# Designing an antibody Fv against an Lrp/AsnC ligand binding domain

The target is the Lrp/AsnC ligand binding domain-containing protein from Dactylosporangium darangshiense.

Target sequence: MTSSPATWAGDVQAVVLVRTVDPGAARLQRLLRRVPGVSAAWYLAGDADLLLLVSCQGLPELRRLITRLRIEGGATATTTHLVLRRLDAGADQAS

Starting Fv, with heavy (H:) and light (L:) chains each numbered sequentially: VH: EVQLVESGGGLVQPGGSLRLSCAASGFTVSNYYMHWVRQAPGKGLEWIGEIFPKAEYTNVHEKFKDRFTISVDKAKNSAYLQMNSLRAEDTAVYYCTRGGGDGDSDYVFAVWGQGTLVTVSS VL: DIQLTQSPSSLSASVGDRVTITCRASESLDWFTVTFLQWYQQKPGKAPKLLIYAASNLQSGVPSRFSGSGSGTDFTLTISSLQPEDFATYYCQQDDRGYTFGQGTKLEIK

In silico complex, binder last:
């Protein structure tokens, strides 16, 4: 049932889209390295420059992360989508 | 001109408390990481903790977390280090230093105060 | 905590000498295009002064005789032609995970 405590994964999951002048900038890389709530990050083509998967203990922690992205990381815009449900298409396959 | 000035050091008995101040000028303290670093006489540098007020973020090293608290007074543009339950091993020069922040470079600890001496003597 | 070990702990040199100081980290300090290693100079009774950031970048106002190199776990600070004002203690510092300093290298006049 519980291979890992649910509290470690956090209560809130979100997808955060980030726009920045320089997605390769050292200050953004430093922030992404240090923030424990960011579980994955991708460079994107299109309107947003990065997509982040975030797991936080709650909305206050998520707000602090967004603030750090803008102030410390140099993000010019962020768009946050709370995750309602994960669709697990890969897990349905017996490979 | 960007400057940091520490004050509040002095002689204190073991078990006592002391509050150090770091007055900042030339920048808004709440937009930056502010750090405390200490140096025992004749020894190396030891990081104590940091605060980034705009993000409501504080991180104090586990070694000090039970006894030391970092805070900011935005009106006075100052950072503080509250030290409780002081021990002889806390005798050191205490520095405040500015880290990264709003519009800042990737430099860590580019701006330092002059330091303030704390002596804990039994 | 990531441990930083400097070598040597002290050394003596003459004005005009080329001096190298090394810093070894217990874990790699590289992340993508950033290396999380700084060098500081400290004179007696003074605060540390930043010399080099991100392993190899010279801080504004620091003389060009100072240079930094290295990646991963091994880093070097070089002073190409030692000047009288360079006698000081030098520290490496990491900011990858937490903040730790090397034990310092005291550079003395011979």
């Amino acid at each position: 049932m519980t291979s890992s405590p649910a509290t470690w994964a956090g209560d809130v999951q979100a997808v955060v889209l980030v726009r920045t002048v320089d997605p390769g900038a050292a200050r953004l890389q430093r922030l992404l390295r240090r923030v424990p709530g960011v579980s994955a990050a991708w460079y994107l083509a299109g309107d947003a420059d990065l997509l982040l998967l975030v797991s936080c203990q709650g909305l206050p922690e998520l707000r602090r992360l967004i603030t750090r992205l803008r102030i410390e990381g140099g993000a010019t815009a962020t768009t946050t989508h709370l995750v309602l449900r994960r669709l697990d298409a890969g897990a349905d396959q017996a490979s | 001109e960007v400057q940091l000035v520490e004050s509040g050091g002095g002689l204190v008995q073991p078990g006592g408390s002391l509050r150090l101040s770091c007055a900042a000028s030339g920048f808004t303290v709440s937009n930056y990481y502010m750090h405390w670093v200490r140096q025992a006489p004749g020894k190396g540098l030891e990081w104590i903790g940091e605060i980034f007020p705009k993000a409501e973020y504080t991180n104090v090293h586990e070694k000090f977390k039970d006894r030391f608290t970092i805070s900011v007074d935005k009106a006075k543009n100052s950072a503080y280090l509250q030290m409780n339950s002081l021990r002889a091993e806390d005798t050191a020069v205490y520095y405040c230093t500015r880290g990264g922040g709003d519009g800042d470079s990737d430099y860590v600890f580019a701006v330092w105060g002059q330091g303030t001496l704390v002596t804990v003597s039994s | 905590d990531i441990q930083l070990t400097q070598s040597p702990s002290s050394l003596s040199a003459s004005v005009g000498d080329r001096v190298t100081i090394t810093c070894r980290a217990s874990e790699s300090l590289d992340w993508f295009t950033v290396t999380f290693l700084q060098w500081y100079q400290q004179k007696p009774g003074k605060a540390p002064k930043l010399l080099i950031y991100a392993a190899s970048n010279l801080q504004s106002g620091v003389p060009s005789r100072f240079s930094g190199s290295g990646s991963g776990t091994d880093f070097t600070l070089t002073i190409s032609s030692l000047q009288p004002e360079d006698f000081a203690t030098y520290y490496c510092q990491q900011d990858d995970r937490g903040y730790t300093f090397g034990q310092g290298t005291k550079l003395e006049i011979k």

Every structure and binding verdict here comes from computation rather than experiment.

## CDR-L1 beside target A26 and Q29

Round 1 changed the binder by L:V34Y, and the predicted outcome for binding was a decline. The CDR-L1 valine had rested against target A26 and Q29, whereas the tyrosine variant could not be placed reliably on the target. A large ring may not fit so close to that helix. The starting design remained the running best.

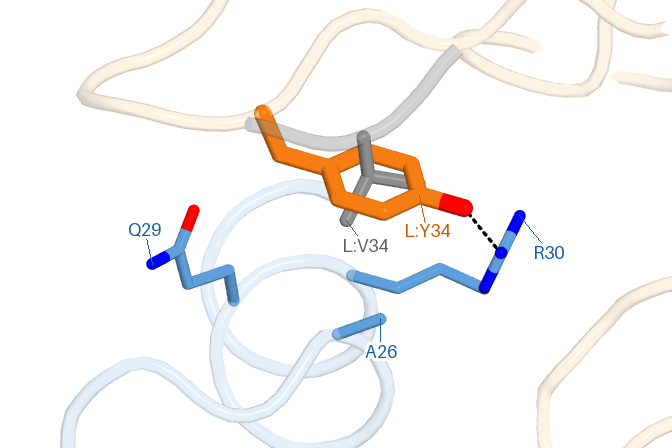
L:V34Y near target A26, Q29 and R30, with the old side chain gray, the new one orange and target residues blue. Here and below, any dashes link polar atoms that lie close in one sampled model; some don't hold up in repeat predictions, and the text doesn't count them.

In round 2, the L:V34M variant's predicted affinity decreased. Methionine is hydrophobic like valine and more flexible, yet it too left the binding orientation uncertain. With both larger residues faring worse, I suspect the space by target A26 and Q29 suits a compact side chain. Valine stayed.

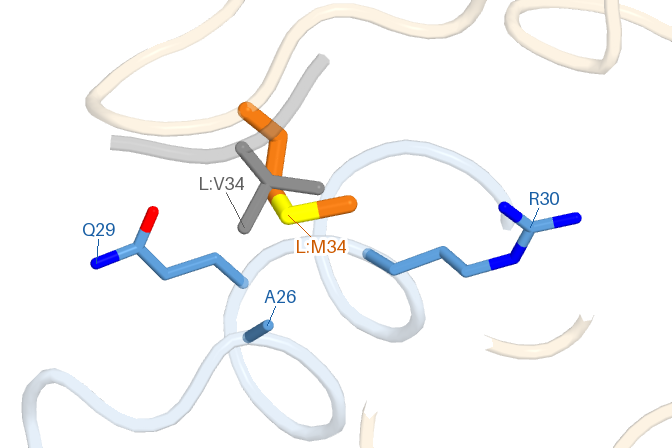
L:V34M with target A26, Q29 and R30.

## CDR-H2 and target I71

Round 3 tried H:K54L, which far outperformed the running best in predicted binding. Both lysine and leucine lay against target I71, but leucine offers a nonpolar surface without bringing a positive charge to an arginine-rich face, which may explain the gain. Elsewhere, the H:D104 backbone gained a hydrogen bond to target R30, and L:V34 came into contact with the same arginine. H:K54L was carried forward.

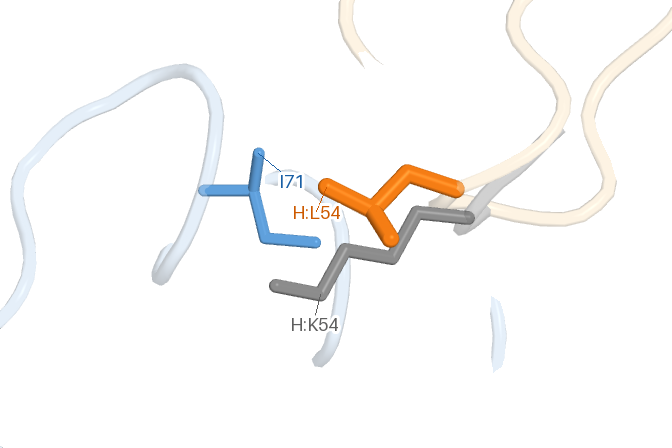
H:K54L beside target I71.

## CDR-H3 along target R27 and R30

Round 4 combined H:G101D and H:D106V, which I'd call a predicted winner for binding. Neither position had a steady target contact in the running best. Afterward, the H:D101 backbone hydrogen-bonded to target R27, and H:V106 leaned on that arginine, whose long stem can accommodate a nonpolar neighbor.

H:E50 also gained a salt bridge to target R34. H:D104 traded its backbone bond to target R30 for packing and a salt bridge, while L:D96 lost some packing against target R33. Better charge pairing may have helped, but neither change can be credited alone. Both were kept.

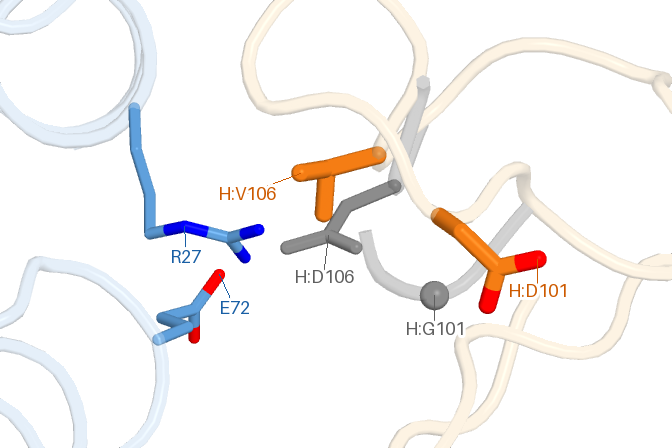
H:G101D and H:D106V with target R27 and E72.

Round 5 introduced H:G103S, and the computed outcome was essentially no change. Glycine had only grazed target A26, R27 and R30. Serine settled against R27, and the L:D95 backbone gained a hydrogen bond to target R34. The small side chain evidently fitted without offering a clear advantage, so it was not adopted.

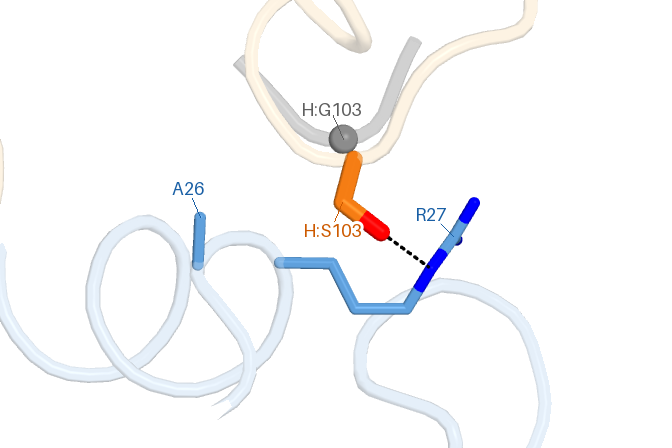
H:G103S with target A26 and R27.

## Heavy and light loops across the target helices

In round 6, the variant with H:L54W and L:Y99K showed decreased predicted affinity. Tryptophan still touched target I71, as leucine had. In CDR-L3, however, a tyrosine that hydrogen-bonded to target R34 became a lysine, placing one positive charge near another. H:V106 also lost its contact with target R27. Repulsion is a plausible cause, though the tryptophan may have contributed, and both changes were dropped.

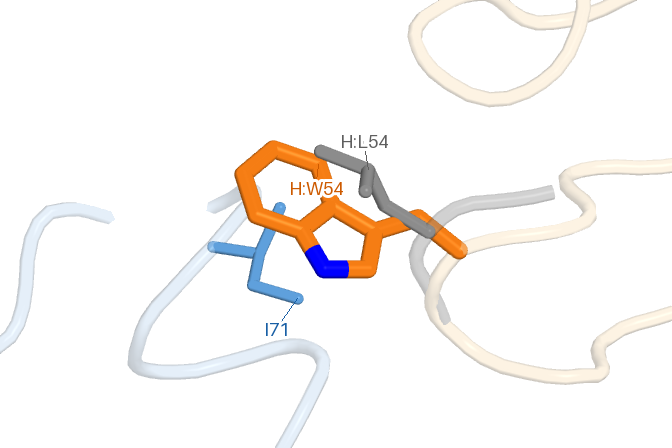
H:L54W beside target I71.

Round 7 put H:G103S, H:V106P and H:Y107S into CDR-H3, and the set underperformed the running best in the prediction. H:S103 only brushed target R27, and proline gave up valine's contact there for a glancing one with target R30. H:Y107 had lain against target R30 and R34 and hydrogen-bonded to E72, whereas serine hydrogen-bonded to the two arginines.

The H:E50 and H:D104 salt bridges disappeared, although L:D95 gained bonds to target R30 and R34, and L:F36 reached R34. Proline restricts the backbone and may have distorted the loop, but it was not tested alone. Nothing was kept.

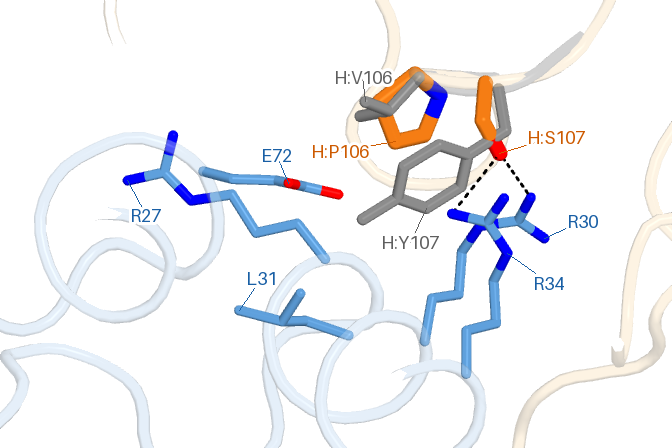
H:V106P and H:Y107S with target R27, R30, L31, R34 and E72.

Round 8 brought together H:V106N, L:W31F and L:T33G, a set I'd call a heavy loser for predicted binding. L:F31 preserved tryptophan's contacts with target Q29 and R33. Glycine lost the hydrogen bonds that L:T33 had made to target Q29 through its side chain and backbone. Asparagine left target R27 and only skimmed R30 and E72.

H:Y57 also came away from target R68, and H:D104 from R30, while L:D95 gained bonds to R30 and R34. Loosening the hold on Q29 and R27 together could account for the drop. The running best stood.

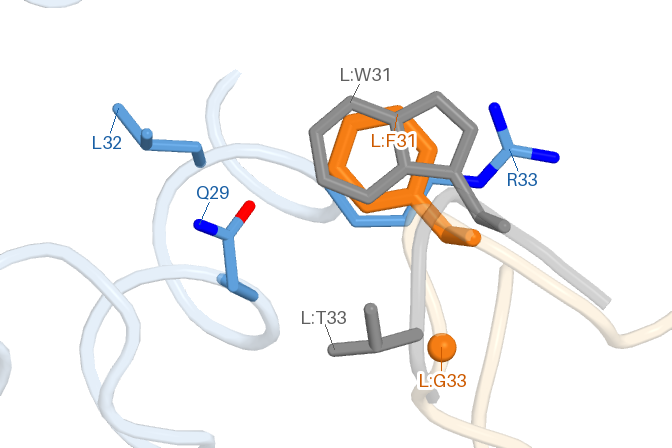
L:W31F and L:T33G with target Q29, L32 and R33.

## CDR-H1 at the edge of the interface

Round 9 made the change H:N31D, with no real change in predicted binding. Neither asparagine nor aspartate kept a steady contact with the target. An extra acid sounds attractive against so many arginines, but this one was probably too far away to matter. H:N31 stayed.

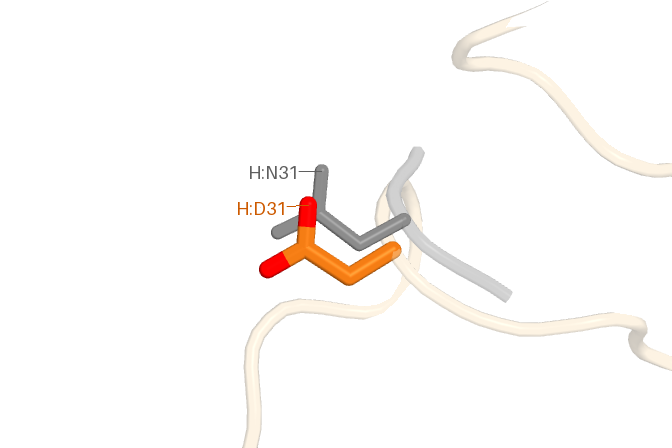
H:N31D, with no target residue close enough to be drawn.

## The loops around target R27 to R34

In round 10, predicted affinity fell sharply for the variant carrying H:D101R, H:G103Y and L:F36G. Previously, the H:D101 backbone had bonded to target R27, H:G103 had sat lightly against the helix, and L:F36 in CDR-L1 had covered target R30 and R33. The variant gave no dependable arrangement to inspect. Added positive charge, crowding and the loss of an aromatic surface are all possible causes. The set was discarded.

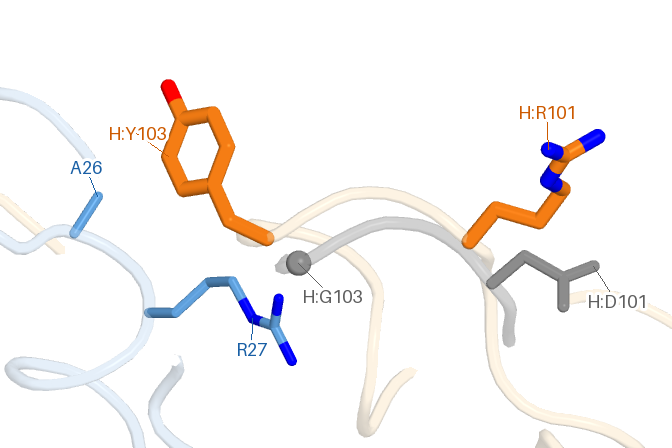
H:D101R and H:G103Y with target A26 and R27.

Round 11 tested L:D96V in CDR-L3, which ranked below the running best for predicted binding. Aspartate had formed a salt bridge with target R33. Valine touched that arginine and hydrogen-bonded to it through the backbone, but could not balance its charge. Packing was also lost between H:D104, H:V106 and L:F32 and target R30, R27 and Q29, respectively. The charge pair seems to have been worth more than the replacement contacts, and aspartate was retained.

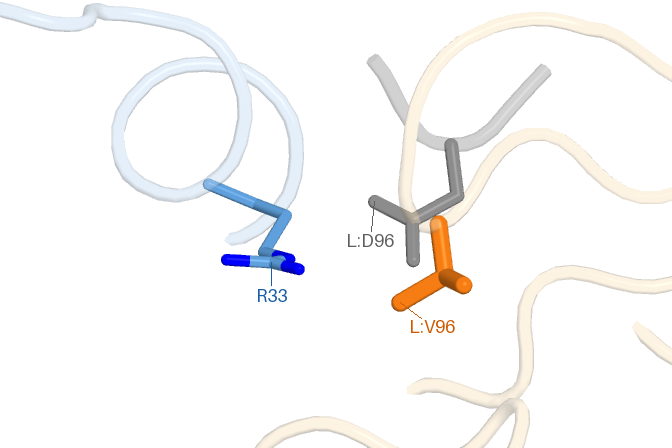
L:D96V beside target R33.

Round 12 combined H:E50W, L:T33Y and L:R97Q, and I'd call that a big predicted loser. H:E50 had paired with target R34, L:T33 had hydrogen-bonded to target Q29, and L:R97 had sat near the like charge of target R33. No trustworthy complex emerged for the variant. Any relief from removing the arginine may have been outweighed by putting bulky rings in place of two polar contacts. None was kept.

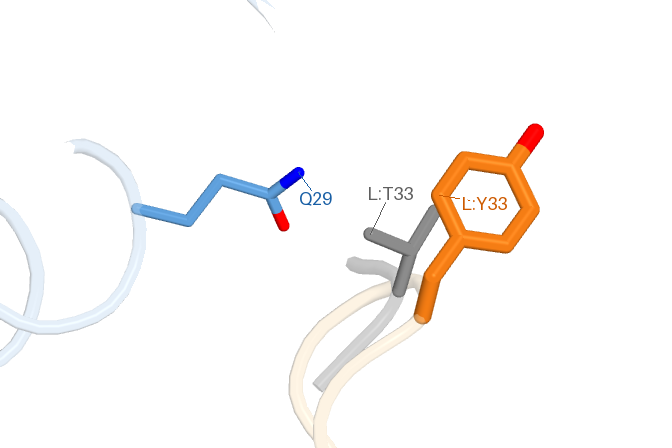
L:T33Y near target Q29, with the variant laid onto the earlier design's pose.

Round 13 changed the binder by H:G103S, H:Y107S and H:F109M, and the modelled outcome was an improvement. Where glycine had made only light contact, H:S103 hydrogen-bonded to the backbone of target A26 and R27, including a main-chain-to-main-chain bond with R27. H:S107 again replaced tyrosine's packing and its bond to target E72 with hydrogen bonds to R30 and R34. Neither residue at H:109 touched the target steadily.

H:A55 reached target I71, L:F36 reached R34, and L:D95 gained a salt bridge to R30, while the H:E50 and H:D104 salt bridges were lost. Both serines had also appeared in round 7, so their value seems to depend on the surrounding loop, which here kept H:V106 and had methionine at H:109. All three changes were carried forward.

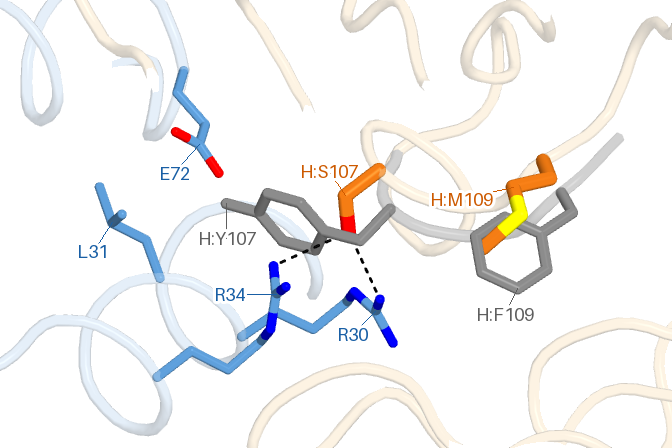
H:Y107S and H:F109M with target R30, L31, R34 and E72.

In round 14, the variant with H:S107D, L:T33S and L:R97W had greatly decreased predicted affinity. The changes affected the serine bonded to target R30 and R34, the threonine bonded to Q29 and the arginine near R33. The first two look chemically reasonable, and tryptophan might have crowded the helix, but the variant's placement was too uncertain for contacts to explain the result. The running best was unchanged.

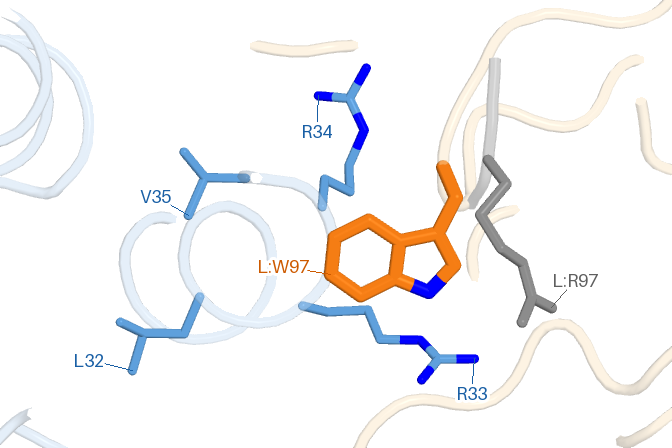
L:R97W near target L32, R33, R34 and V35, with the variant laid onto the earlier design's pose.

Round 15 tried H:S103D, which roughly matched the running best in predicted binding. Aspartate kept serine's hydrogen bonds to the backbone of target A26 and R27, nestled against A25 through R27, and added a salt bridge to R27. The cost of stripping water from a charged group may have offset those gains. Serine stayed.

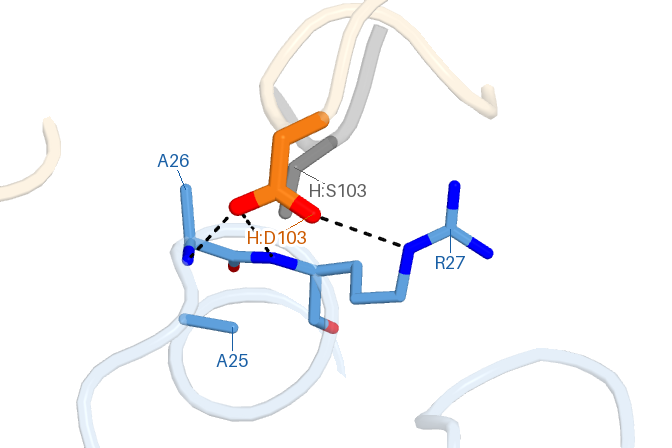
H:S103D with target A25, A26 and R27.

Round 16 paired H:Y57E with L:W31D, and I'd call it a major loser in predicted binding. The CDR-H2 tyrosine had lain against target R68, and the CDR-L1 tryptophan against target Q29 and R33. With acids in their place, no convincing binding mode was found. Aromatic faces can stack along arginine side chains, and opposite charge alone apparently did not replace that, although the two effects cannot be separated. Neither change was kept.

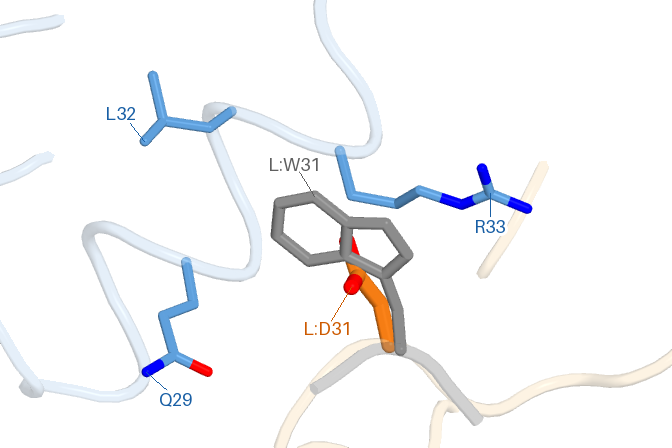
L:W31D near target Q29, L32 and R33, with the variant laid onto the earlier design's pose.

## What this target wants from a binder

The overall best came from round 13 and carried H:K54L, H:G101D, H:G103S, H:D106V, H:Y107S and H:F109M, with the light chain unchanged. Its modelled interface was confident, and its predicted binding was far better than the starting design's.

Final Fv: VH: EVQLVESGGGLVQPGGSLRLSCAASGFTVSNYYMHWVRQAPGKGLEWIGEIFPLAEYTNVHEKFKDRFTISVDKAKNSAYLQMNSLRAEDTAVYYCTRGGDDSDSVSVMAVWGQGTLVTVSS VL: DIQLTQSPSSLSASVGDRVTITCRASESLDWFTVTFLQWYQQKPGKAPKLLIYAASNLQSGVPSRFSGSGSGTDFTLTISSLQPEDFATYYCQQDDRGYTFGQGTKLEIK

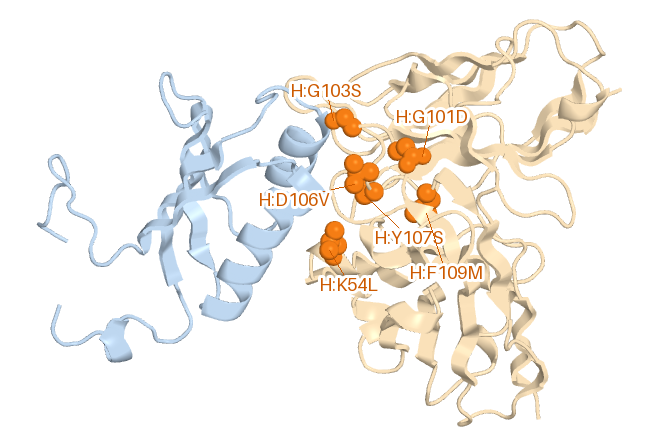
The whole final complex, with the target pale blue, the binder pale orange and side chains that differ from the start as orange spheres.

Along the target helix from A26 to R34, the predictions favor a mix of surface cover and well-placed polar groups. That means aromatics at L:31, L:32 and L:36, compact valines at L:34 and H:106, and L:T33 bonding to target Q29. Aspartates at L:95 and L:96 pair with target R30 and R33, and L:Y99 bonds to R34. Serines at H:103 and H:107 are favored in the final loop context, with aspartate tolerated at H:103.

Around target I71, the predictions favor leucine over lysine at H:54, alongside H:F52 and H:A55. H:Y33 and H:Y57 engage target R68, H:Y33 also bonds to E72, and H:E56 pairs with R63.

They disfavor enlarging L:V34 or removing the L:D96 charge. Less certainly, since these changes came in combinations, they argue against adding positive charge near the target's arginines, replacing L:T33, or trading contacting aromatics for acids.